A surface built largely from alanine, threonine and a few exposed hydrophobic side chains poses a problem of fit: a partner must cover the nonpolar patches closely while accommodating the polar groups scattered among them. A mostly helical site on an arginine repressor from an Oscillospiraceae bacterium presented this problem to an 85-residue minibinder.

Target sequence: MKKKRHELILSLIKENDIATQEELLEKLLKNGFSVTQATVSRDINELHLIKVQGKFGQKYAINEDNSHNLNKFHTIFAQSVIGIDVGGNICCVKCFAGTANAAAATIDALKFSEVVGTLAGDDTLFVLLKTEQSANEFKEKLLTFLHEG

Starting binder: DNSFPFRMTAKEEVIFIRRFLRIAKDDKEFRRFLKRQLKIAKKAKAKGPGYKLSKKHRRLFKKKFKRYMRKEYGDFADIYFKYLQ

Computed backbone of the complex, before any changes:
């Protein structure tokens, strides 16, 4: 039910310039779903839909790049992190006990082009980056997510 | 294996819970649960490094934490838990 509703929402916003939650609700009702505006609002948040500039004004759209996946990665990864330091091309990440391997696996799954590889112990993760600049940028990005979350 | 938080000290548990309180904005039930767990973790921290939370509290937190993570993060949560020690 929810999965089918989400699939329809994604189809509708691809094929139509839908600017408001009320418009989306109307189209869902016409397609046989019995839902409220509150449900539509939750669906929009769960699907991470964004408003973009269309030809005739703002419209809902899917985030076409991997920015939502990257945000989820950064949020999960950052929650494991106690501290970060850089030595040369290596970003040394101290983690809560037992979480370093999980953090490394999430980095590996995203296949960042600047990451050469990772090595994890129980509470420490080395991220080898191509350059010292890349290592510092990676550290700063993680610090941003630690600050916000 | 381990209960939640997966071999963390009480001090580390306080930090971990506070982080999730900042990011678990849309789940009032989970937020209320986290606030209760924070109080327990702070009491454990105050009793010193040797104090252990009950196995029952650890199992409950692990269960609710896994459910929240799967809901919020999907596949990344599954990867995370597969490799968690």
């Amino acid at each position: 039910m929810k999965k089918k509703r989400h699939e329809l929402i994604l189809s509708l916003i691809k094929e139509n310039d839908i600017a408001t939650q009320e418009e989306l609700l109307e189209k869902l009702l016409k397609n046989g779903f019995s839902v409220t505006q509150a449900t539509v609002s939750r669906d929009i948040n769960e699907l991470h839909l964004i408003k973009v500039q269309g030809k005739f004004g703002q419209k809902y759209a899917i985030n076409e790049d991997n920015s939502h996946n990257l945000n989820k990665f950064h949020t999960i990864f950052a929650q494991s992190v106690i501290g970060i330091d850089v030595g040369g091309n290596i970003c040394c990440v101290k983690c809560f006990a037992g979480t370093a391997n999980a953090a490394a696996a999430t980095i590996d799954a995203l296949k960042f082009s600047e990451v050469v590889g990772t090595l994890a112990g129980d509470d420490t993760l080395f991220v080898l980056l191509k350059t010292e600049q890349s290592a510092n940028e990676f550290k700063e990005k993680l610090l941003t997510f630690l600050h916000e979350g | 294996d381990n209960s939640f938080p997966f071999r963390m000290t009480a001090k580390e548990e306080v930090i971990f819970i506070r982080r999730f309180l900042r990011i678990a904005k849309d789940d009032k039930e989970f937020r209320r649960f986290l606030k209760r767990q924070l109080k327990i973790a702070k009491k454990a921290k105050a009793k010193g490094p040797g104090y252990k939370l009950s196995k029952k509290h650890r199992r409950l937190f692990k269960k609710k934490f896994k459910r929240y993570m799967r809901k919020e993060y999907g596949d990344f949560a599954d990867i995370y838990f597969k490799y968690l020690q």

All structures and effects described here were computed, with each outcome decided by a structure prediction model's assessment of the interface and none by experiment.

At the outset, the binder's first helix lay against the target's Phe96 and Gln79, its third against the target's Ile76, and its fourth along the target helix bearing Ala102 and Ala105. Binder Arg7 formed a salt bridge with target Asp122. Each variant was made from the incumbent, the best design up to that point, and compared with it.

Aspartate in place of Glu12, in the binder's first helix, gave higher predicted affinity. Both acids packed against the target's Phe96, so the replacement shortened the side chain while preserving its charge and its partner. Elsewhere, binder Arg7 reached target Ala97 and binder Ile23 lost touch with target Gly149. These small differences offered no clear explanation, but the variant became the incumbent.

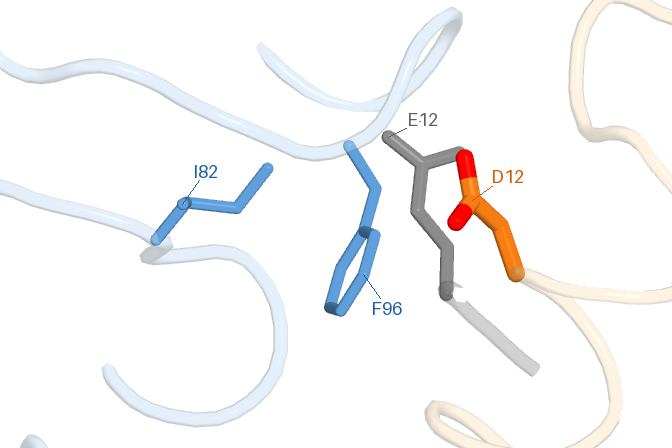
Aspartate in place of binder Glu12 near target Ile82 and Phe96, with the old side chain gray, the new one orange and the target's residues blue. These views use one predicted model apiece and draw its polar contacts as dashes; only those that persist from model to model count as bonds in the text.

With lysine in place of Arg19, also in the first helix, predicted affinity was essentially unchanged. Arginine had donated hydrogen bonds to the target backbone at Ala78, Gln79 and Val81. Lysine kept only the bond to Ala78, but still lay against target Gln79 and Phe96. A long, positively charged donor apparently served even with fewer bonds. The incumbent kept its arginine.

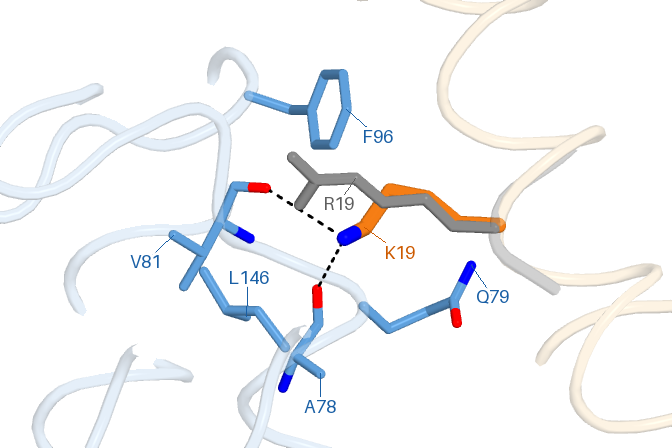
Lysine in place of binder Arg19 beside target Ala78, Gln79, Val81 and Phe96, with the old binder laid onto the new pose.

Predicted affinity rose with leucine in place of Tyr73, in the binder's third helix. Tyrosine had rested on the target's Lys72, Thr75 and Ile76, and leucine exchanged Thr75 for the target's Phe73. Binder Phe20, Ile23 and Glu72 all gained contact with target Ile76, although binder Arg19 gave up its bond to Ala78 and its contact with Phe96. The smaller side chain probably let its neighbors close around the exposed isoleucine. Leu73 was carried forward.

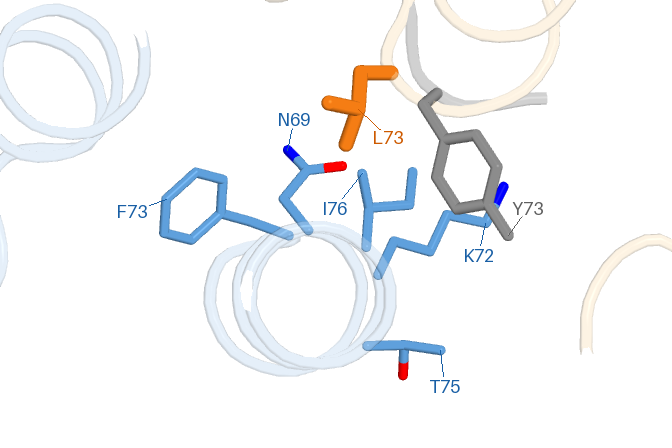
Leucine in place of binder Tyr73, with target Lys72, Phe73, Thr75 and Ile76.

Tyrosine in place of Phe65, earlier in the same helix, lowered predicted affinity. The phenylalanine had made no lasting contact with the target, whereas tyrosine formed a hydrogen bond to target Gln79. However, binder Arg19 lost its bond to that residue's backbone, and binder Phe20 and Ile23 came away from target Ile76. The new bond seemed to cost more in neighboring interactions than it supplied, and Phe65 stayed.

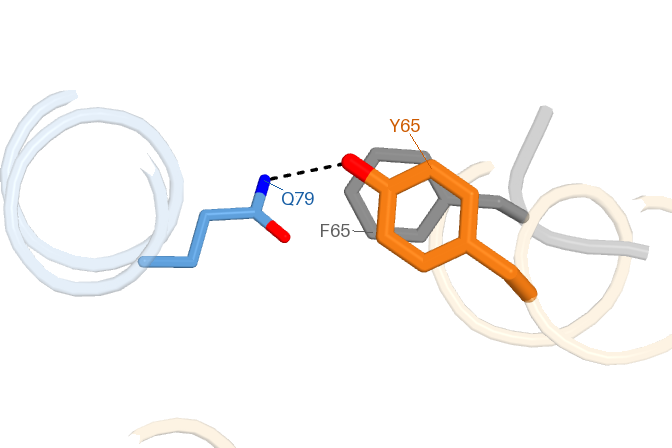
Tyrosine in place of binder Phe65, with target Gln79.

Glutamine in place of Arg19 produced a large fall in predicted affinity. In this incumbent, arginine bonded to the backbone of target Gln79 and Val81 and lay against Leu146. Glutamine retained the Gln79 bond and touched Phe96, but reached neither Val81 nor Leu146. Since lysine had been tolerated with a single bond, the missing feature was more likely positive charge or length, both useful for approaching the backbone carbonyls at the end of a helix.

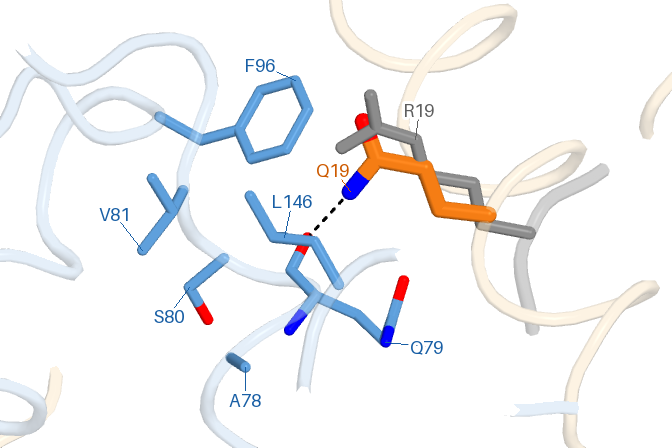
Glutamine in place of binder Arg19, with target Gln79, Val81, Phe96 and Leu146.

A variant with glutamate in place of Ile79 and phenylalanine in place of Tyr80, both in the binder's fourth helix, had much lower predicted affinity. Position 79 moved from target Ala105 to Ala109, which binder Phe76 ceased to touch, while the ring at position 80 remained on target Ala102. A carboxylate is a poor partner for alanine methyl groups, but a hydroxyl had been removed at the same time, and the two effects could not be separated.

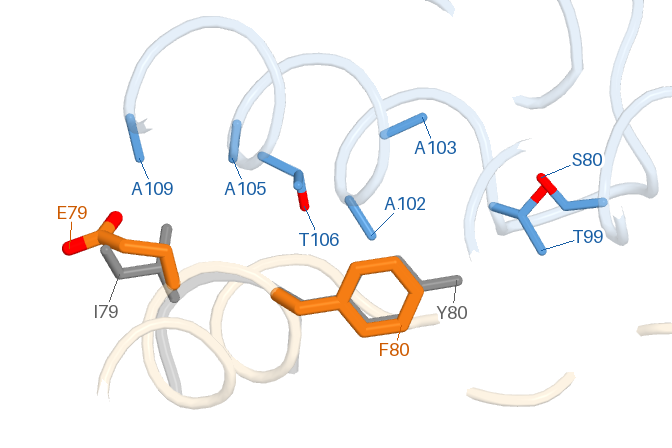
Glutamate in place of binder Ile79 and phenylalanine in place of Tyr80, with target Ser80, Ala102, Ala105 and Ala109.

Predicted affinity was lower with phenylalanine in place of Leu73. The ring contacted target Lys72, Thr75 and Ile76, just as the original tyrosine had, and binder Phe20, Ile23 and Glu72 all lost their hold on Ile76. Because both aromatic residues behaved this way, the bulk of the ring, more than the tyrosine hydroxyl, appeared to be the obstacle. Leucine was retained.

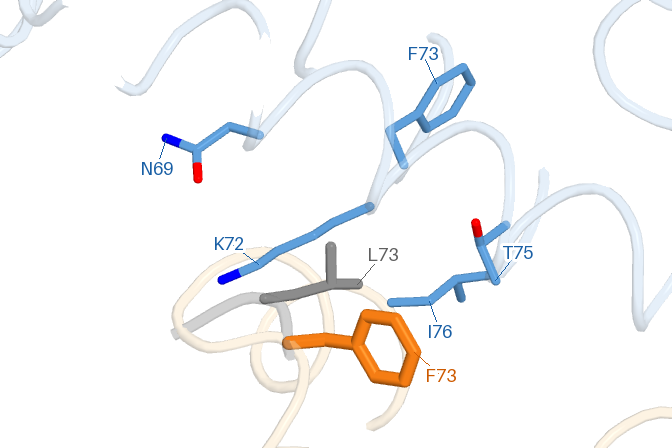
Phenylalanine in place of binder Leu73, with target Lys72, Phe73, Thr75 and Ile76.

Methionine in place of Ile23, in the first helix, left predicted affinity far below the incumbent's. Isoleucine had fitted against target Thr75, Ile76 and Gln79. Methionine kept the first two but lost Gln79, and binder Phe76 separated from target Leu110. A compact, branched side chain may have filled this space better than a flexible one, although the contact changes were modest for so large an effect.

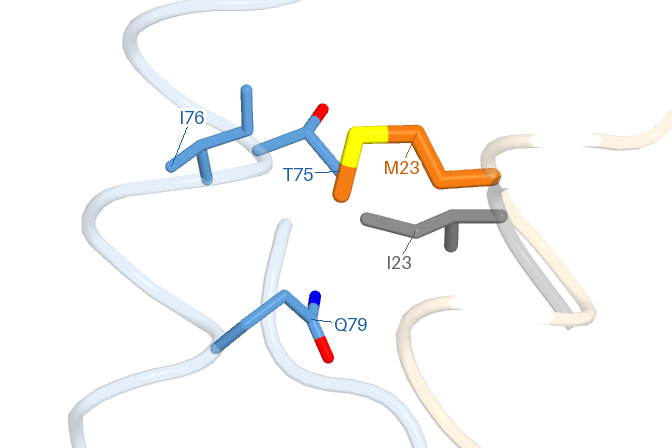
Methionine in place of binder Ile23, with target Thr75, Ile76 and Gln79.

Arginine in place of Phe4 together with glutamine in place of Leu84, in loops at opposite ends of the binder, sharply reduced predicted affinity. Phe4 had lacked a consistent target partner, while Leu84 had covered target Thr99 and Ala102. The model could not place this variant with confidence, so its contacts were unknown. Loss of the leucine's nonpolar cover was a plausible cause, but the arginine could also have contributed.

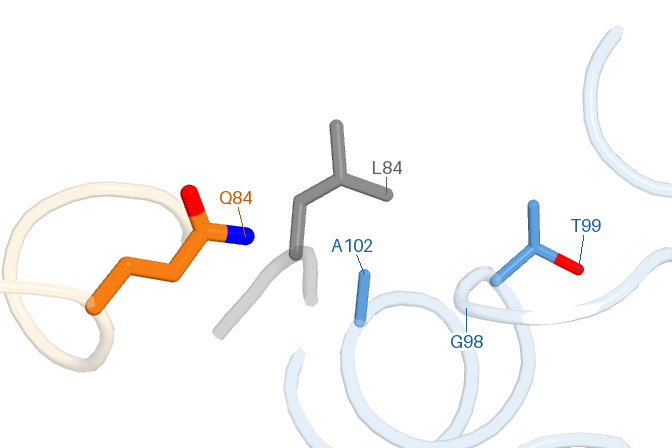
Glutamine in place of binder Leu84 near target Gly98, Thr99 and Ala102, with the variant laid onto the earlier design's pose.

Glutamate in place of Asp12, restoring the original residue, made no appreciable difference to predicted affinity. Either acid again lay against target Phe96. The earlier advantage of aspartate thus did not recur with Leu73 present, which argued against a firm preference for length here. Asp12 remained in the incumbent.

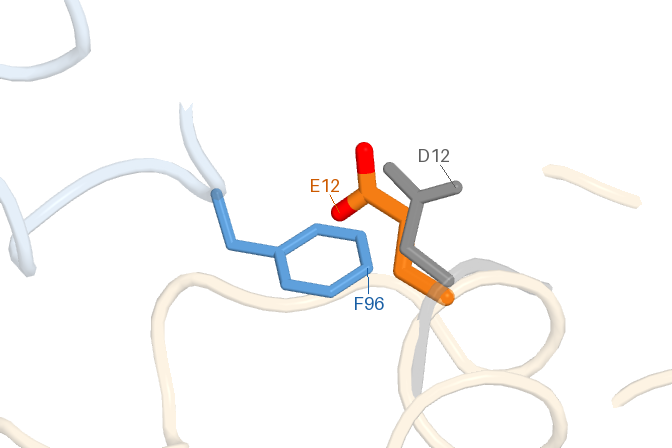
Glutamate in place of binder Asp12, with target Phe96.

Lysine in place of Arg22, in the first helix, left predicted affinity about where it was. Arginine had only grazed Leu146 and Gly149 at the target's C-terminus, and lysine settled against Gly149. This peripheral position seemed to accept either cation, and the replacement was not adopted.

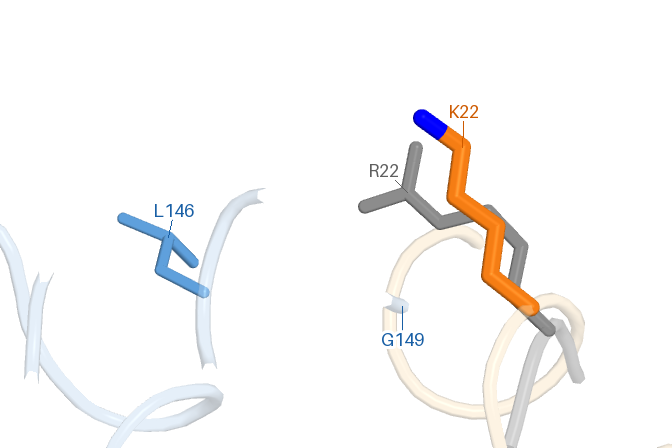
Lysine in place of binder Arg22, with target Leu146 and Gly149.

Predicted affinity dropped steeply with methionine in place of Arg19 and glutamine in place of Leu73. No reliable binding arrangement emerged. Methionine could not donate arginine's hydrogen bonds to the target backbone, and glutamine put a polar amide where leucine had met the target's Phe73 and Ile76. Either mismatch might have been enough.

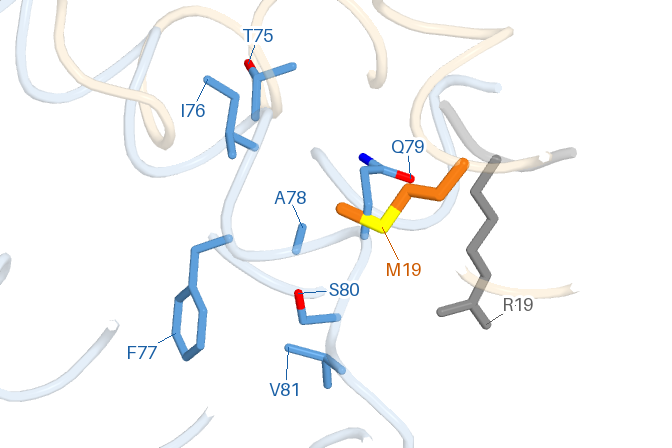
Methionine in place of binder Arg19 near target Ala78, Gln79, Ser80 and Val81, with the variant laid onto the earlier design's pose.

Leucine in place of Phe20, in the first helix, combined with tryptophan in place of Tyr68, in the third, raised predicted affinity. Phe20 had contacted target Ile76 and Gln79, whereas leucine merely brushed Gln79. Tryptophan reached Ile76, which Tyr68 had not steadily done. Binder Phe65 also joined the cluster around Ile76, and binder Tyr80 gained target Ala103. Shrinking one side chain may have made room for enlarging the other, though neither was tested alone. Both replacements entered the incumbent.

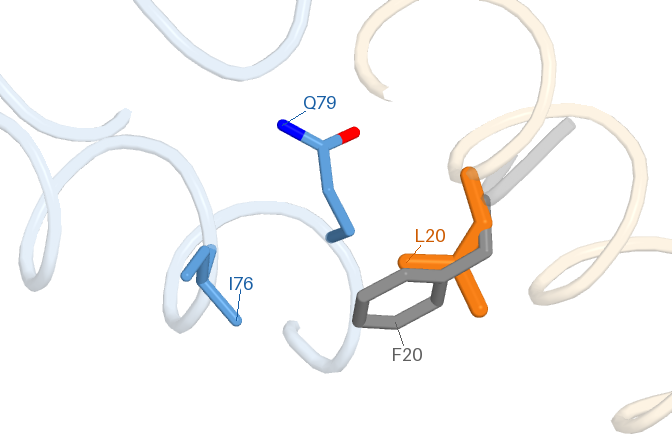
Leucine in place of binder Phe20, with target Ile76 and Gln79.

Phenylalanine in place of Tyr80, this time alone, gave far lower predicted affinity. Tyrosine had lain on target Ala102 and Ala103, while phenylalanine kept Ala102 and traded Ala103 for the target's Phe73. The only chemical difference was the hydroxyl. It had been within bonding reach of target Ser80 in the starting design, but showed no steady bond in the incumbent, so a role in positioning the ring remained an inference.

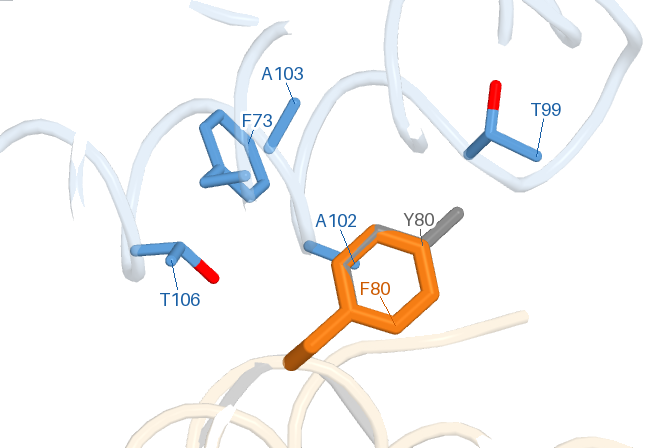
Phenylalanine in place of binder Tyr80, with target Phe73, Ala102 and Ala103.

With tryptophan in place of Tyr80, predicted affinity was also much lower. The indole touched the target's Phe73 and neither alanine. Binder Met69 and Glu72 lost target Ile76, and binder Leu84 lost target Thr99. The larger ring apparently could not occupy tyrosine's seat and disturbed the packing on both sides.

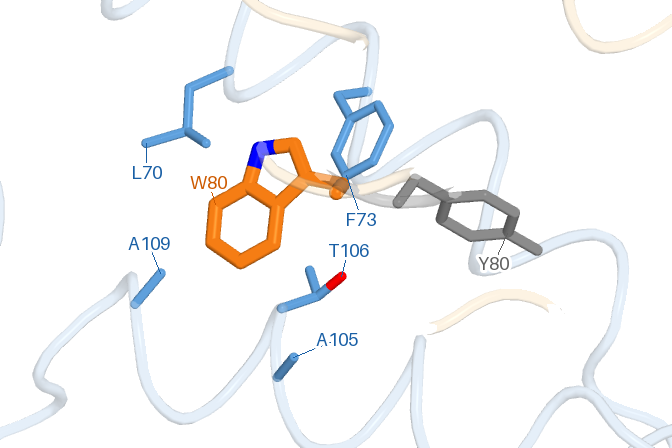
Tryptophan in place of binder Tyr80 near target Phe73, Ala105 and Thr106, with the old binder laid onto the new pose.

Methionine in place of Tyr80 caused a marked loss of predicted affinity. It too left the two alanines for the target's Phe73, and the binder shifted on the target. Binder Leu84 picked up target Phe77, while binder Ile23, Glu72 and Phe76 lost contacts with target Gln79, Ile76 and Ala109, respectively. Hydrophobicity alone seemed insufficient to hold the fourth helix in position.

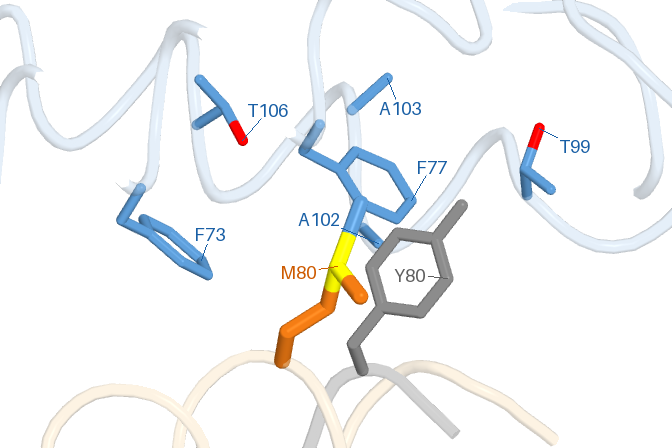
Methionine in place of binder Tyr80, with target Phe73, Phe77, Ala102 and Ala103.

Aspartate in place of Glu72, in the third helix, with isoleucine in place of Tyr80 yielded far lower predicted affinity. The variant's position on the target was too uncertain for contacts to be assigned. The shorter acid might have failed to reach target Ile76, and isoleucine offered target Ala102 and Ala103 neither ring nor hydroxyl. The other results at position 80 made isoleucine a likely contributor, without clearing the aspartate.

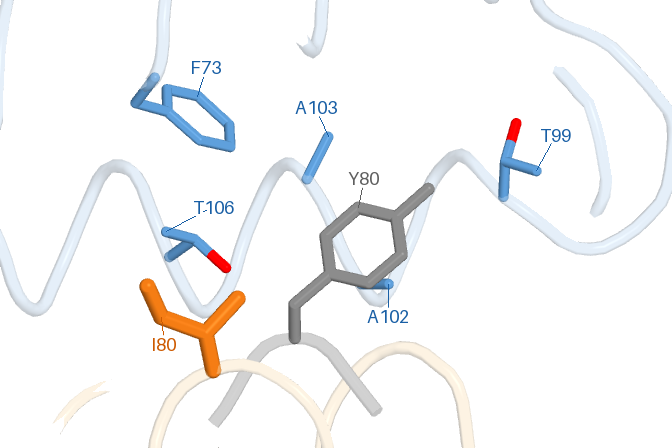
Isoleucine in place of binder Tyr80 near target Phe73, Ala102 and Ala103, with the variant laid onto the earlier design's pose.

The best design overall carried Asp12, Leu20, Trp68 and Leu73. Its interface was modelled with confidence, and its predicted affinity was far higher than that of the starting binder.

Final binder: DNSFPFRMTAKDEVIFIRRLLRIAKDDKEFRRFLKRQLKIAKKAKAKGPGYKLSKKHRRLFKKKFKRWMRKELGDFADIYFKYLQ

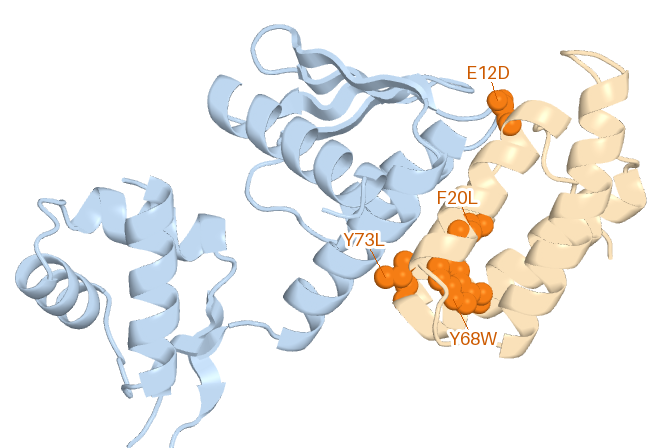
The whole final complex, with the target pale blue, the binder pale orange and the side chains that differ from the start shown as orange spheres.

The predictions favored a binder that enclosed the target's Ile76 in closely fitted hydrophobic side chains: branched isoleucine at binder position 23, leucine at 73, and Leu20 paired with Trp68, supported by Phe65 and Met69. Over the target's Ala102 and Ala103 they favored tyrosine at binder position 80, where no tested substitute came close. At the target backbone around Gln79 and Val81 they favored a long, cationic donor at binder position 19, either arginine or lysine.

Binder Met8, Ile15 and Phe16 on target Phe96, and the salt bridge from binder Arg7 to target Asp122, completed the modelled interface but were never varied. Conservative exchanges at binder positions 12 and 22 mattered little in the later comparisons. The predictions disfavored an aromatic ring at position 73, methionine at 23, a neutral residue at 19, and a hydroxyl at 65 whose new bond came at the expense of nearby packing. Less certainly, since they were tested only in pairs, they also argued against polar replacements for binder Ile79 and Leu84 along the target's alanine-rich helix.